Student: What is the target, and where does the binder sit on it?

Tutor: It is a BolA family transcriptional regulator from Alphaproteobacteria, possibly just one domain of it. The binder, a nanobody, lies against a strand and the neighboring loop and helix. All structures and binding changes here are a model's predictions, not observations.

Student: These are the sequences, numbered sequentially along each chain rather than by an antibody scheme.

Target: MNRDSRKERIEKTLQSFFSPKLLIVRDDSKKHEGHNQIGEHEKETHFYIQMRLNDHKTTNKVNLHRKVYSLLNSEFSSGLHALELDIKSI

Starting nanobody: EVQLQASGGGLVQAGGSLRLSCAASGRITGRFVFAWFRQAPGKEREFVTAILWSDGVTSYTDSVKGRFTISRDNAKNTVYLEMNSLKPEDTAVYYCATYESRGPTPIVSESTMKYWGQGTQVTVSS

Here is the predicted structure of the unmutated complex.
């Protein structure tokens, strides 16, 4: 049984909840290889996410960050280590 | 089918400017996303900037913000990258790429791009 990669699962989850105008989900695990928490066989542990929201009012950035972490809780439980977030309304 | 022709690269001193062009042949609808990627020697290809064809919404990687500007010219089916205040670390082969978004949200990544231009070399000397 084939399963989506963590990148694909994050993309689908964020698209479903936020319907963003533009979404970037980048696997940055290689940039952190050999420096800290990544073992030789761990994959998809670090992600960079850029999201541009088409919202009519300014959304509180702290609440947006907390919502992203909540939405991805199962990923953190299964091997996601860190996120770098760049979320803005346009 | 879309074909992309990237041009405008060259050798320039640090602090200088270059303008890259990406001419597209074929039908370009409003659902297309255009992007520039770059690959420095010995490194993986990385995202630089993107533009949505429909409304001109842009995104930039942090290292080029304020120095690079992506734009489009609908009449010429061409995307441009104006590069100012160039640094030696900007040295790379620059690739333009595009795809037609079919979902509710355009996703910008190397893996979503369907059509790639040949690279154009940008070399920034110190």
């Amino acid at each position: 049984m084939n399963r989506d990669s963590r990148k694909e699962r994050i993309e689908k989850t964020l698209q479903s909840f936020f319907s963003p105008k533009l979404l970037i989900v980048r696997d940055d695990s290689k940039k952190h290889e050999g420096h800290n928490q990544i073992g030789e066989h761990e994959k998809e542990t670090h992600f960079y996410i850029q999201m541009r929201l088409n919202d009519h009012k300014t959304t509180n950035k702290v609440n947006l960050h907390r919502k992203v972490y909540s939405l991805l809780n199962s990923e953190f439980s299964s091997g996601l280590h860190a996120l770098e977030l760049d979320i803005k309304s346009i | 089918e879309v074909q992309l022709q990237a041009s405008g690269g060259g050798l320039v001193q640090a602090g200088g400017s270059l303008r890259l062009s990406c001419a597209a042949s074929g039908r370009i609808t409003g659902r297309f996303v255009f992007a520039w990627f770059r690959q420095a020697p010995g490194k993986e290809r990385e995202f630089v900037t993107a533009i949505l064809w429909s409304d001109g919404v842009t995104s930039y990687t942090d290292s080029v913000k304020g120095r690079f500007t992506i734009s489009r010219d609908n009449a010429k089916n061409t995307v441009y990258l104006e590069m100012n205040s160039l640094k030696p670390e900007d040295t790379a082969v620059y690739y333009c790429a595009t795809y037609e978004s079919r979902g509710p949200t355009p996703i910008v990544s190397e893996s979503t791009m369907k059509y790639w231009g040949q690279g154009t070399q940008v070399t920034v000397s110190s």

What touches what?

Tutor: The binder's CDR3 runs alongside the target strand, with Pro106 and Val108 making backbone hydrogen bonds to target Leu23. CDR2 covers target Lys21, Leu22 and Ile90, and its Asp55 forms a salt bridge with Lys21. In the framework, Phe47 rests on target Ile24 and Glu44 pairs with target Lys30.

Student: Mutations are all in the binder, each made on the best design so far, the incumbent. How does T105V rank against it?

Tutor: Below it in predicted binding. Thr105 in CDR3 lies against target Gln15, Pro20 and Leu22, and hydrogen-bonds to the Pro20 backbone. The mutant has no reliable pose. Valine has threonine's shape without its hydroxyl, so that bond probably matters.

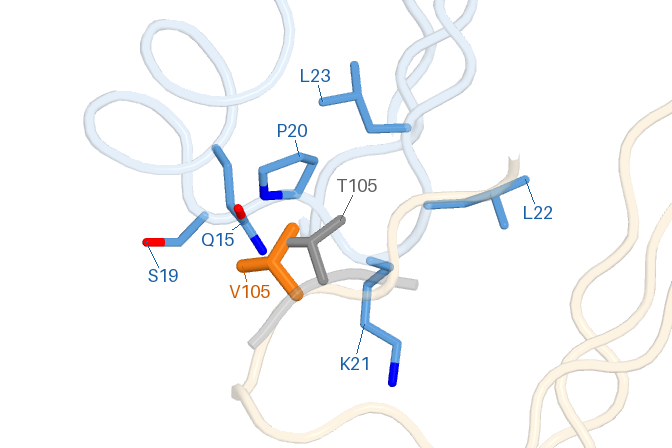
T105V near target Gln15, Pro20 and Leu22, with the old side chain gray, the new one orange and target residues blue. Only one of the repeated predictions is pictured each time, with dashes for its possible hydrogen bonds; the text counts only contacts that most of the models share.

Student: Does binding go down with S59N?

Tutor: Yes, it is predicted to fall. Ser59 in CDR2 touches target Leu22 and hydrogen-bonds to Gln50. Asparagine can hydrogen-bond too, but the complex becomes uncertain, perhaps because the longer side chain fits poorly.

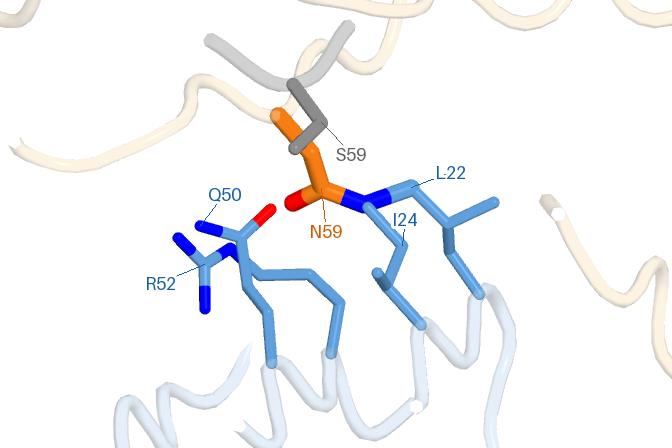
S59N with target Leu22, Ile24, Gln50 and Arg52.

Student: What's the likely effect of I107T?

Tutor: Likely a loss in binding. Ile107 in CDR3 leans on Glu11 and Gln15 of the target helix. Threonine yields no dependable pose; being shorter and more polar, it presumably covers their carbon stems less well.

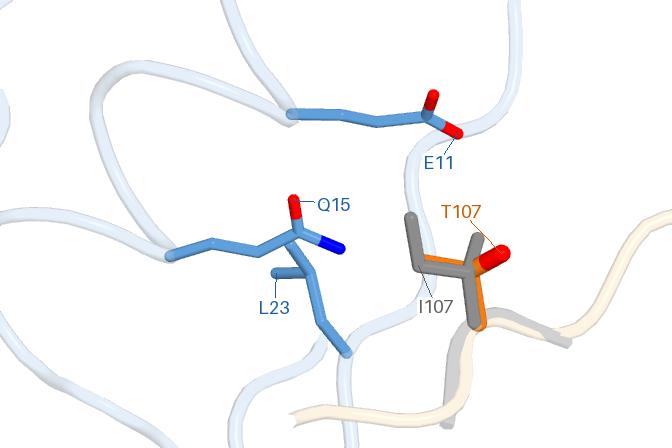
I107T with target Glu11, Gln15 and Leu23.

Student: Where does S109Q rank?

Tutor: Below the incumbent, as modelled. Ser109 in CDR3 only grazes target Lys7, yet the glutamine mutant cannot be placed with confidence. So light a contact doesn't explain the loss.

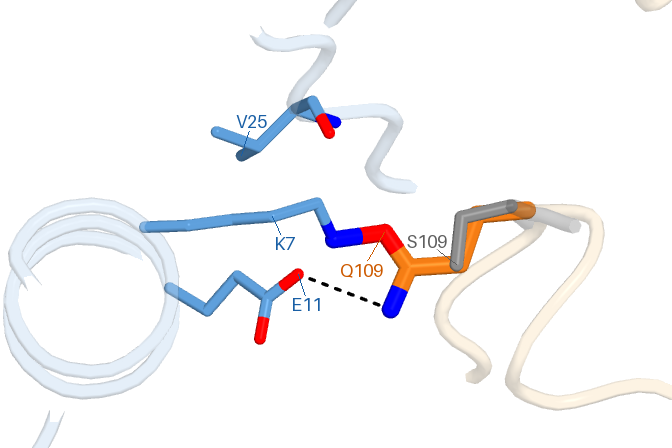
S109Q with target Lys7, Glu11 and Val25.

Student: Does L52Y lower binding?

Tutor: Yes, in the prediction. Leu52 in CDR2 nestles against target Lys21 and Leu22. With tyrosine no trustworthy pose emerges, which suggests the space does not suit a large, rigid ring.

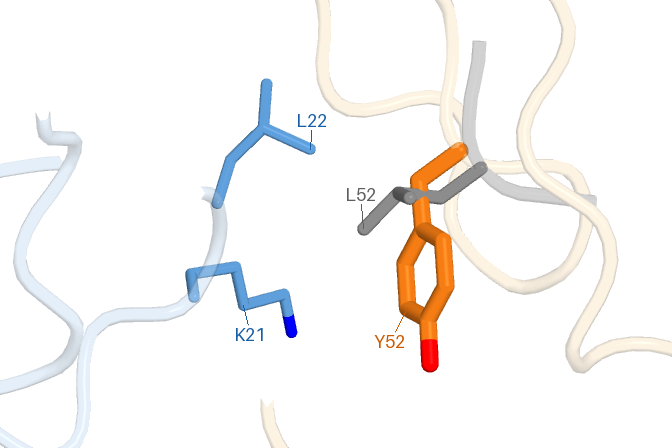
L52Y with target Lys21 and Leu22.

Student: What should I expect from P106M?

Tutor: A large predicted gain, making this the incumbent. Pro106 in CDR3 has a backbone hydrogen bond to target Leu23; Met106 keeps it and adds one to Lys21. Proline lacks a backbone NH, so replacing it plausibly extends the pairing with the target strand. Two like-charge approaches also disappear, binder Asp62 to target Asp86 and binder Lys65 to target Lys88, while Thr105 leaves target Leu22.

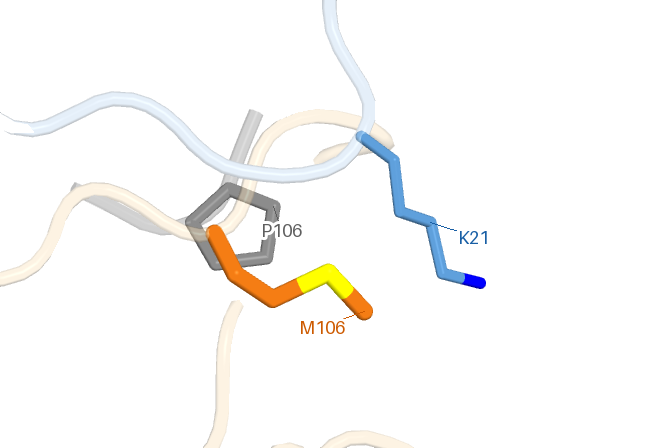
P106M beside target Lys21.

Student: How does P104Y compare with the incumbent?

Tutor: Far below it in computed binding. Pro104 in CDR3 just brushes target Pro20 and Lys21, and the tyrosine mutant has no convincing pose. The contacts say little; this proline may help shape the loop.

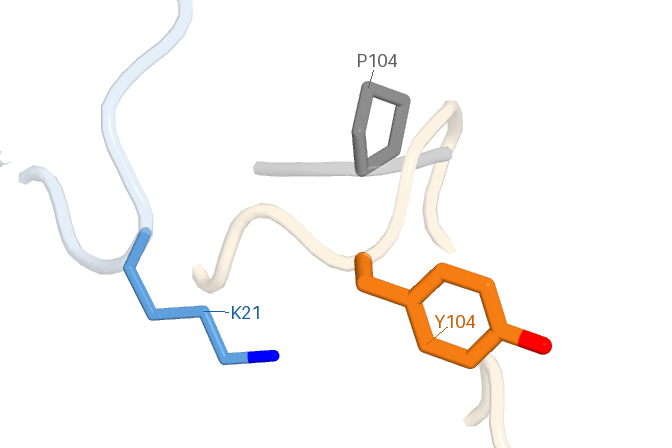
P104Y beside target Lys21.

Student: Does binding drop after I107W?

Tutor: Yes, it is predicted to drop sharply. In the incumbent, Ile107 sits between target Gln15 and Leu23. Tryptophan, like threonine, leaves the pose unresolved, so this spot seems to need a medium-sized hydrophobic side chain.

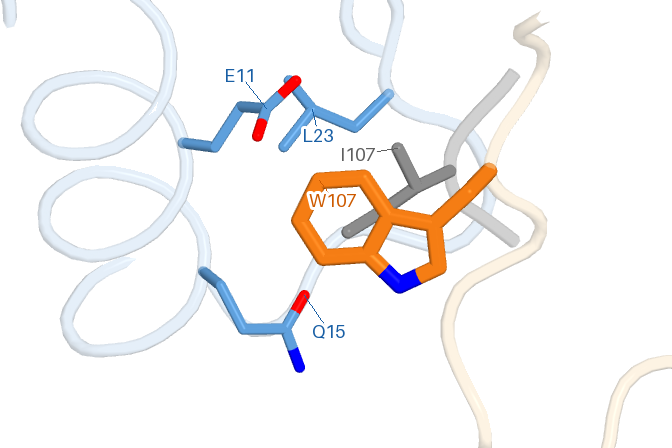
I107W with target Glu11, Gln15 and Leu23.

Student: What is S109L likely to do?

Tutor: Likely a large loss. Ser109 still only skims target Lys7, and leucine gives no credible complex. Since polar glutamine and nonpolar leucine both lose, size may be the problem.

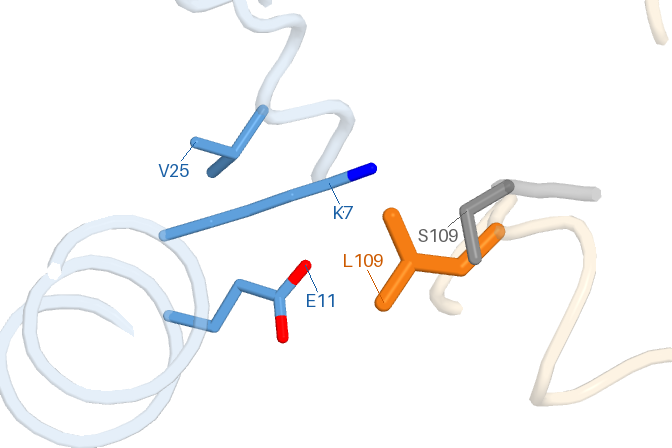
S109L with target Lys7, Glu11 and Val25.

Student: Where does T105Y stand?

Tutor: Far below the incumbent in the model. Thr105 fits against target Gln15 and Pro20 and bonds to the Pro20 backbone; with tyrosine the pose is in doubt. Its hydroxyl sits at the end of a ring, probably too far out to make that bond.

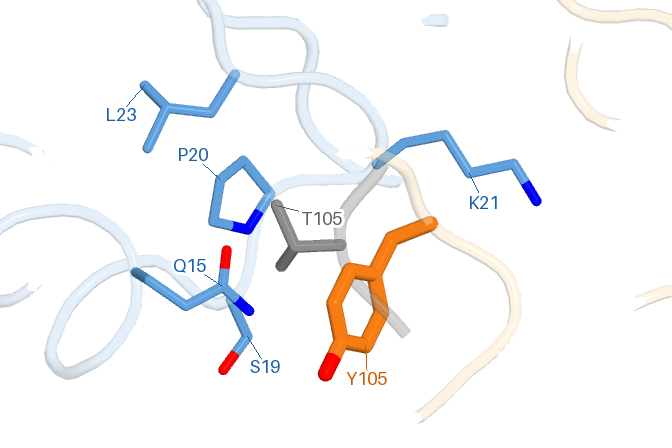
T105Y with target Gln15, Ser19, Pro20, Lys21 and Leu23.

Student: Is binding weaker with T58W?

Tutor: Yes, it is expected to weaken. Thr58 in CDR2 hardly reaches target Arg52, and tryptophan does no more. Meanwhile binder Lys65 comes close to target Lys88 again, a repulsion that may contribute.

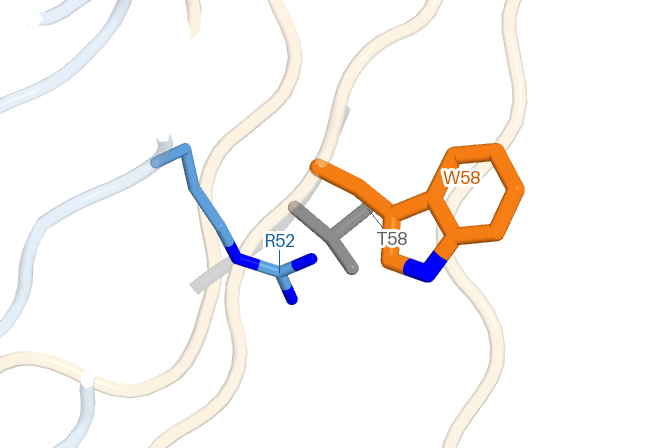
T58W beside target Arg52.

Student: What's the likely result of S111R?

Tutor: Likely a loss. Ser111 in CDR3 makes only glancing contact with target Lys7. Arginine forms a salt bridge with Glu11 but also brings its positive charge near Lys7, which may outweigh the new bridge.

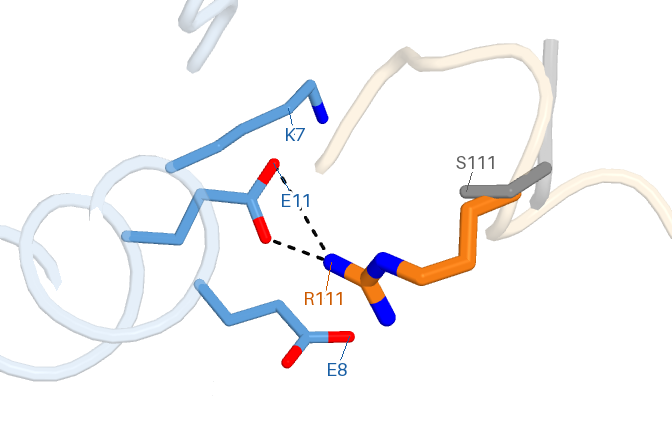
S111R with target Lys7, Glu8 and Glu11.

Student: How does V57I rank?

Tutor: Above the incumbent in predicted binding, so it takes over. Val57 in CDR2 contacts target Ile90, whereas isoleucine reaches both Ile90 and Lys21. The extra carbon seems to fill out this nonpolar contact. Binder Ser109 also gains a hydrogen bond to target Lys7.

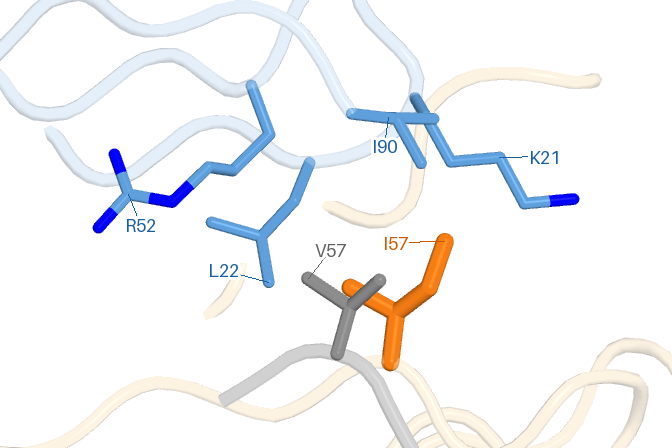
V57I with target Lys21, Leu22, Arg52 and Ile90.

Student: Does D55G/S59A/I107M reduce binding?

Tutor: Yes, the predicted reduction is large. Gly55 gives up the salt bridge to target Lys21, and Ala59 trades the Gln50 hydrogen bond for contact with Leu22. Met107 keeps target Leu23 and adds Glu11.

Elsewhere, binder Leu52 loses Lys21 and Leu22, Ile57 loses Ile90, and Lys65 nears target Arg52, though Thr105 and Met106 pick up Leu22. CDR2 appears to loosen, but no single mutation can be blamed.

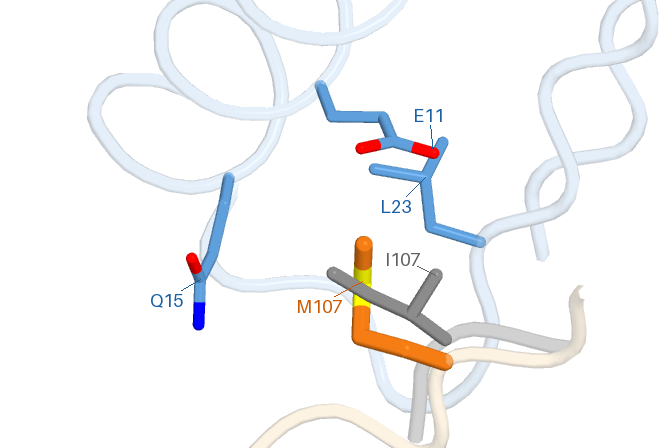
I107M with target Glu11, Gln15 and Leu23.

Student: What's the likely effect of R102P/G103S/M106K?

Tutor: Likely a gain, and this mutant becomes the incumbent. All three lie in CDR3. Position 102 has no lasting target contact before or after. Ser103 hydrogen-bonds to target Gln15, where glycine made no steady contact, while Ser109 loses its bond to Lys7. Lys106 keeps both backbone bonds to target Lys21 and Leu23, consistent with the backbone being what counts there. The new bond or a stiffer loop could help, but the credit cannot be divided.

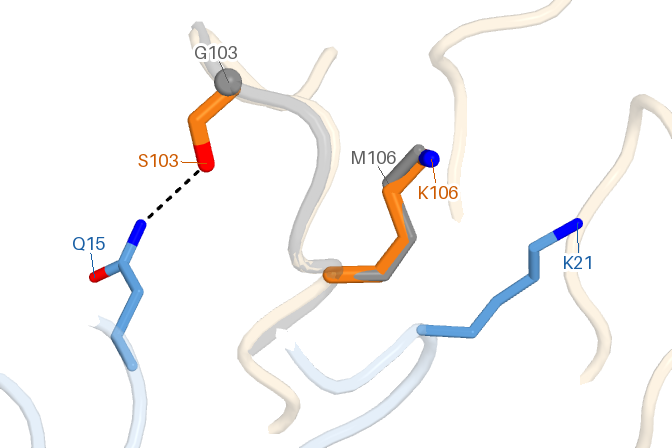
M106K and G103S with target Gln15 and Lys21.

Student: Where does T58L rank?

Tutor: About level in the prediction, so the incumbent stays. Thr58 now has no consistent target contact, and leucine merely brushes target Arg52. As with tryptophan, added bulk finds little to hold.

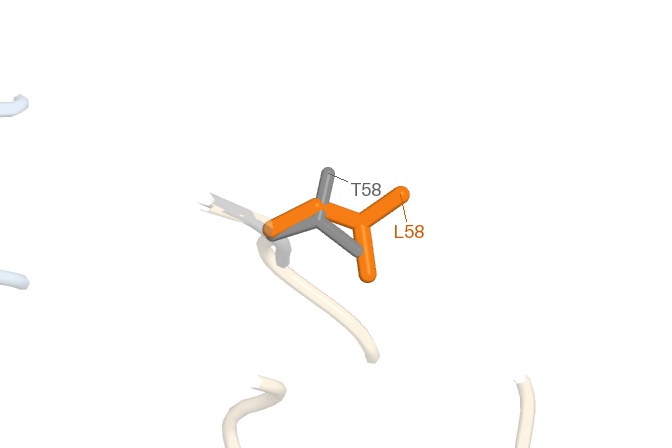
T58L, with no target residue close enough to be drawn.

Student: Does binding fall with L52Y/I57E/S111L?

Tutor: Yes, steeply in the model. Leu52 rests on target Leu22, Ile57 on Lys21 and Ile90, and Ser111 grazes Lys7; the mutant has no reliable pose. L52Y already loses on its own, and glutamate may be unwelcome beside Ile90, but the effects are not separated.

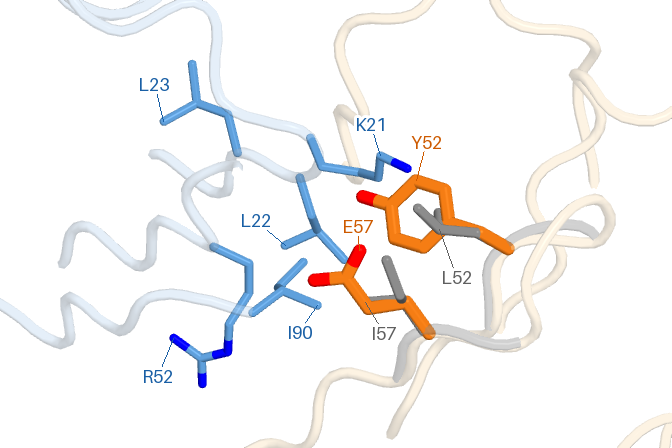
I57E and L52Y laid onto the earlier design's pose, with target Lys21, Leu22, Leu23, Arg52 and Ile90.

Student: What is L52A likely to do?

Tutor: Likely a loss. Leu52 covers target Leu22, while alanine holds no steady contact, and a new one between binder Ile57 and target Arg52 apparently doesn't compensate. With tyrosine losing too, leucine seems well sized for the space.

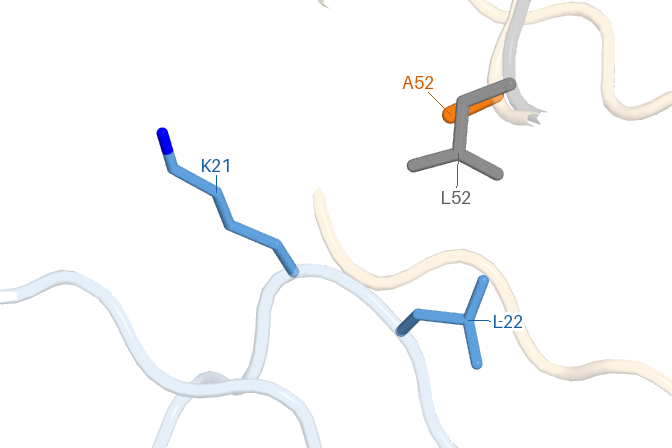
L52A with target Lys21 and Leu22.

Student: Which design comes out best?

Tutor: The one carrying V57I/R102P/G103S/P106K, with position 106 changed by way of methionine. It is predicted to bind far better than the start, with a confidently modelled interface.

Final nanobody: EVQLQASGGGLVQAGGSLRLSCAASGRITGRFVFAWFRQAPGKEREFVTAILWSDGITSYTDSVKGRFTISRDNAKNTVYLEMNSLKPEDTAVYYCATYESPSPTKIVSESTMKYWGQGTQVTVSS

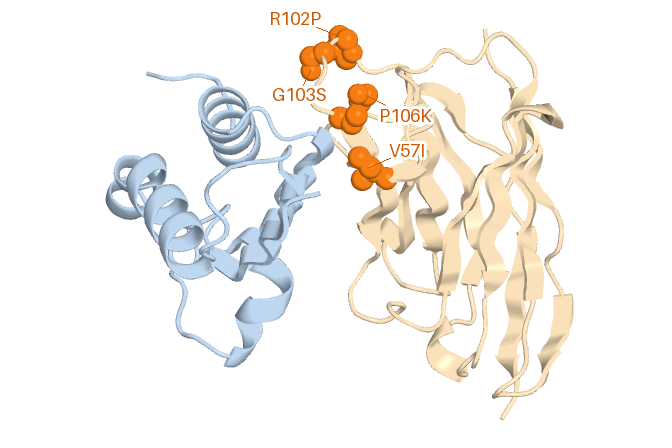
The final complex, with the target pale blue, the binder pale orange and side chains that differ from the start as orange spheres.

Student: So what does this target want from a binder?

Tutor: The predictions favor a CDR3 that pairs backbone to backbone with target Lys21 and Leu23, through binder positions 106 and 108, with methionine or lysine rather than proline at 106. Around that pairing they favor Pro104, the small hydroxyl side chain of Thr105 at the target Pro20 backbone, Ile107 against the helix, and a small serine at 109. Ser103 adds a bond to target Gln15, though its own contribution is unknown.

In CDR2 they favor medium aliphatic side chains, Leu52 on target Leu22 and Ile57 on Lys21 and Ile90, alongside Asp55 paired with Lys21 and Ser59 bonded to Gln50. The framework contacts, Phe47 on target Ile24 and Glu44 with Lys30, persist but are not probed by mutation.

They disfavor aromatic bulk at binder positions 52, 58, 104, 105 and 107, shrinking 52 or 107, enlarging 59 or 109, and placing a positive charge at 111 beside target Lys7.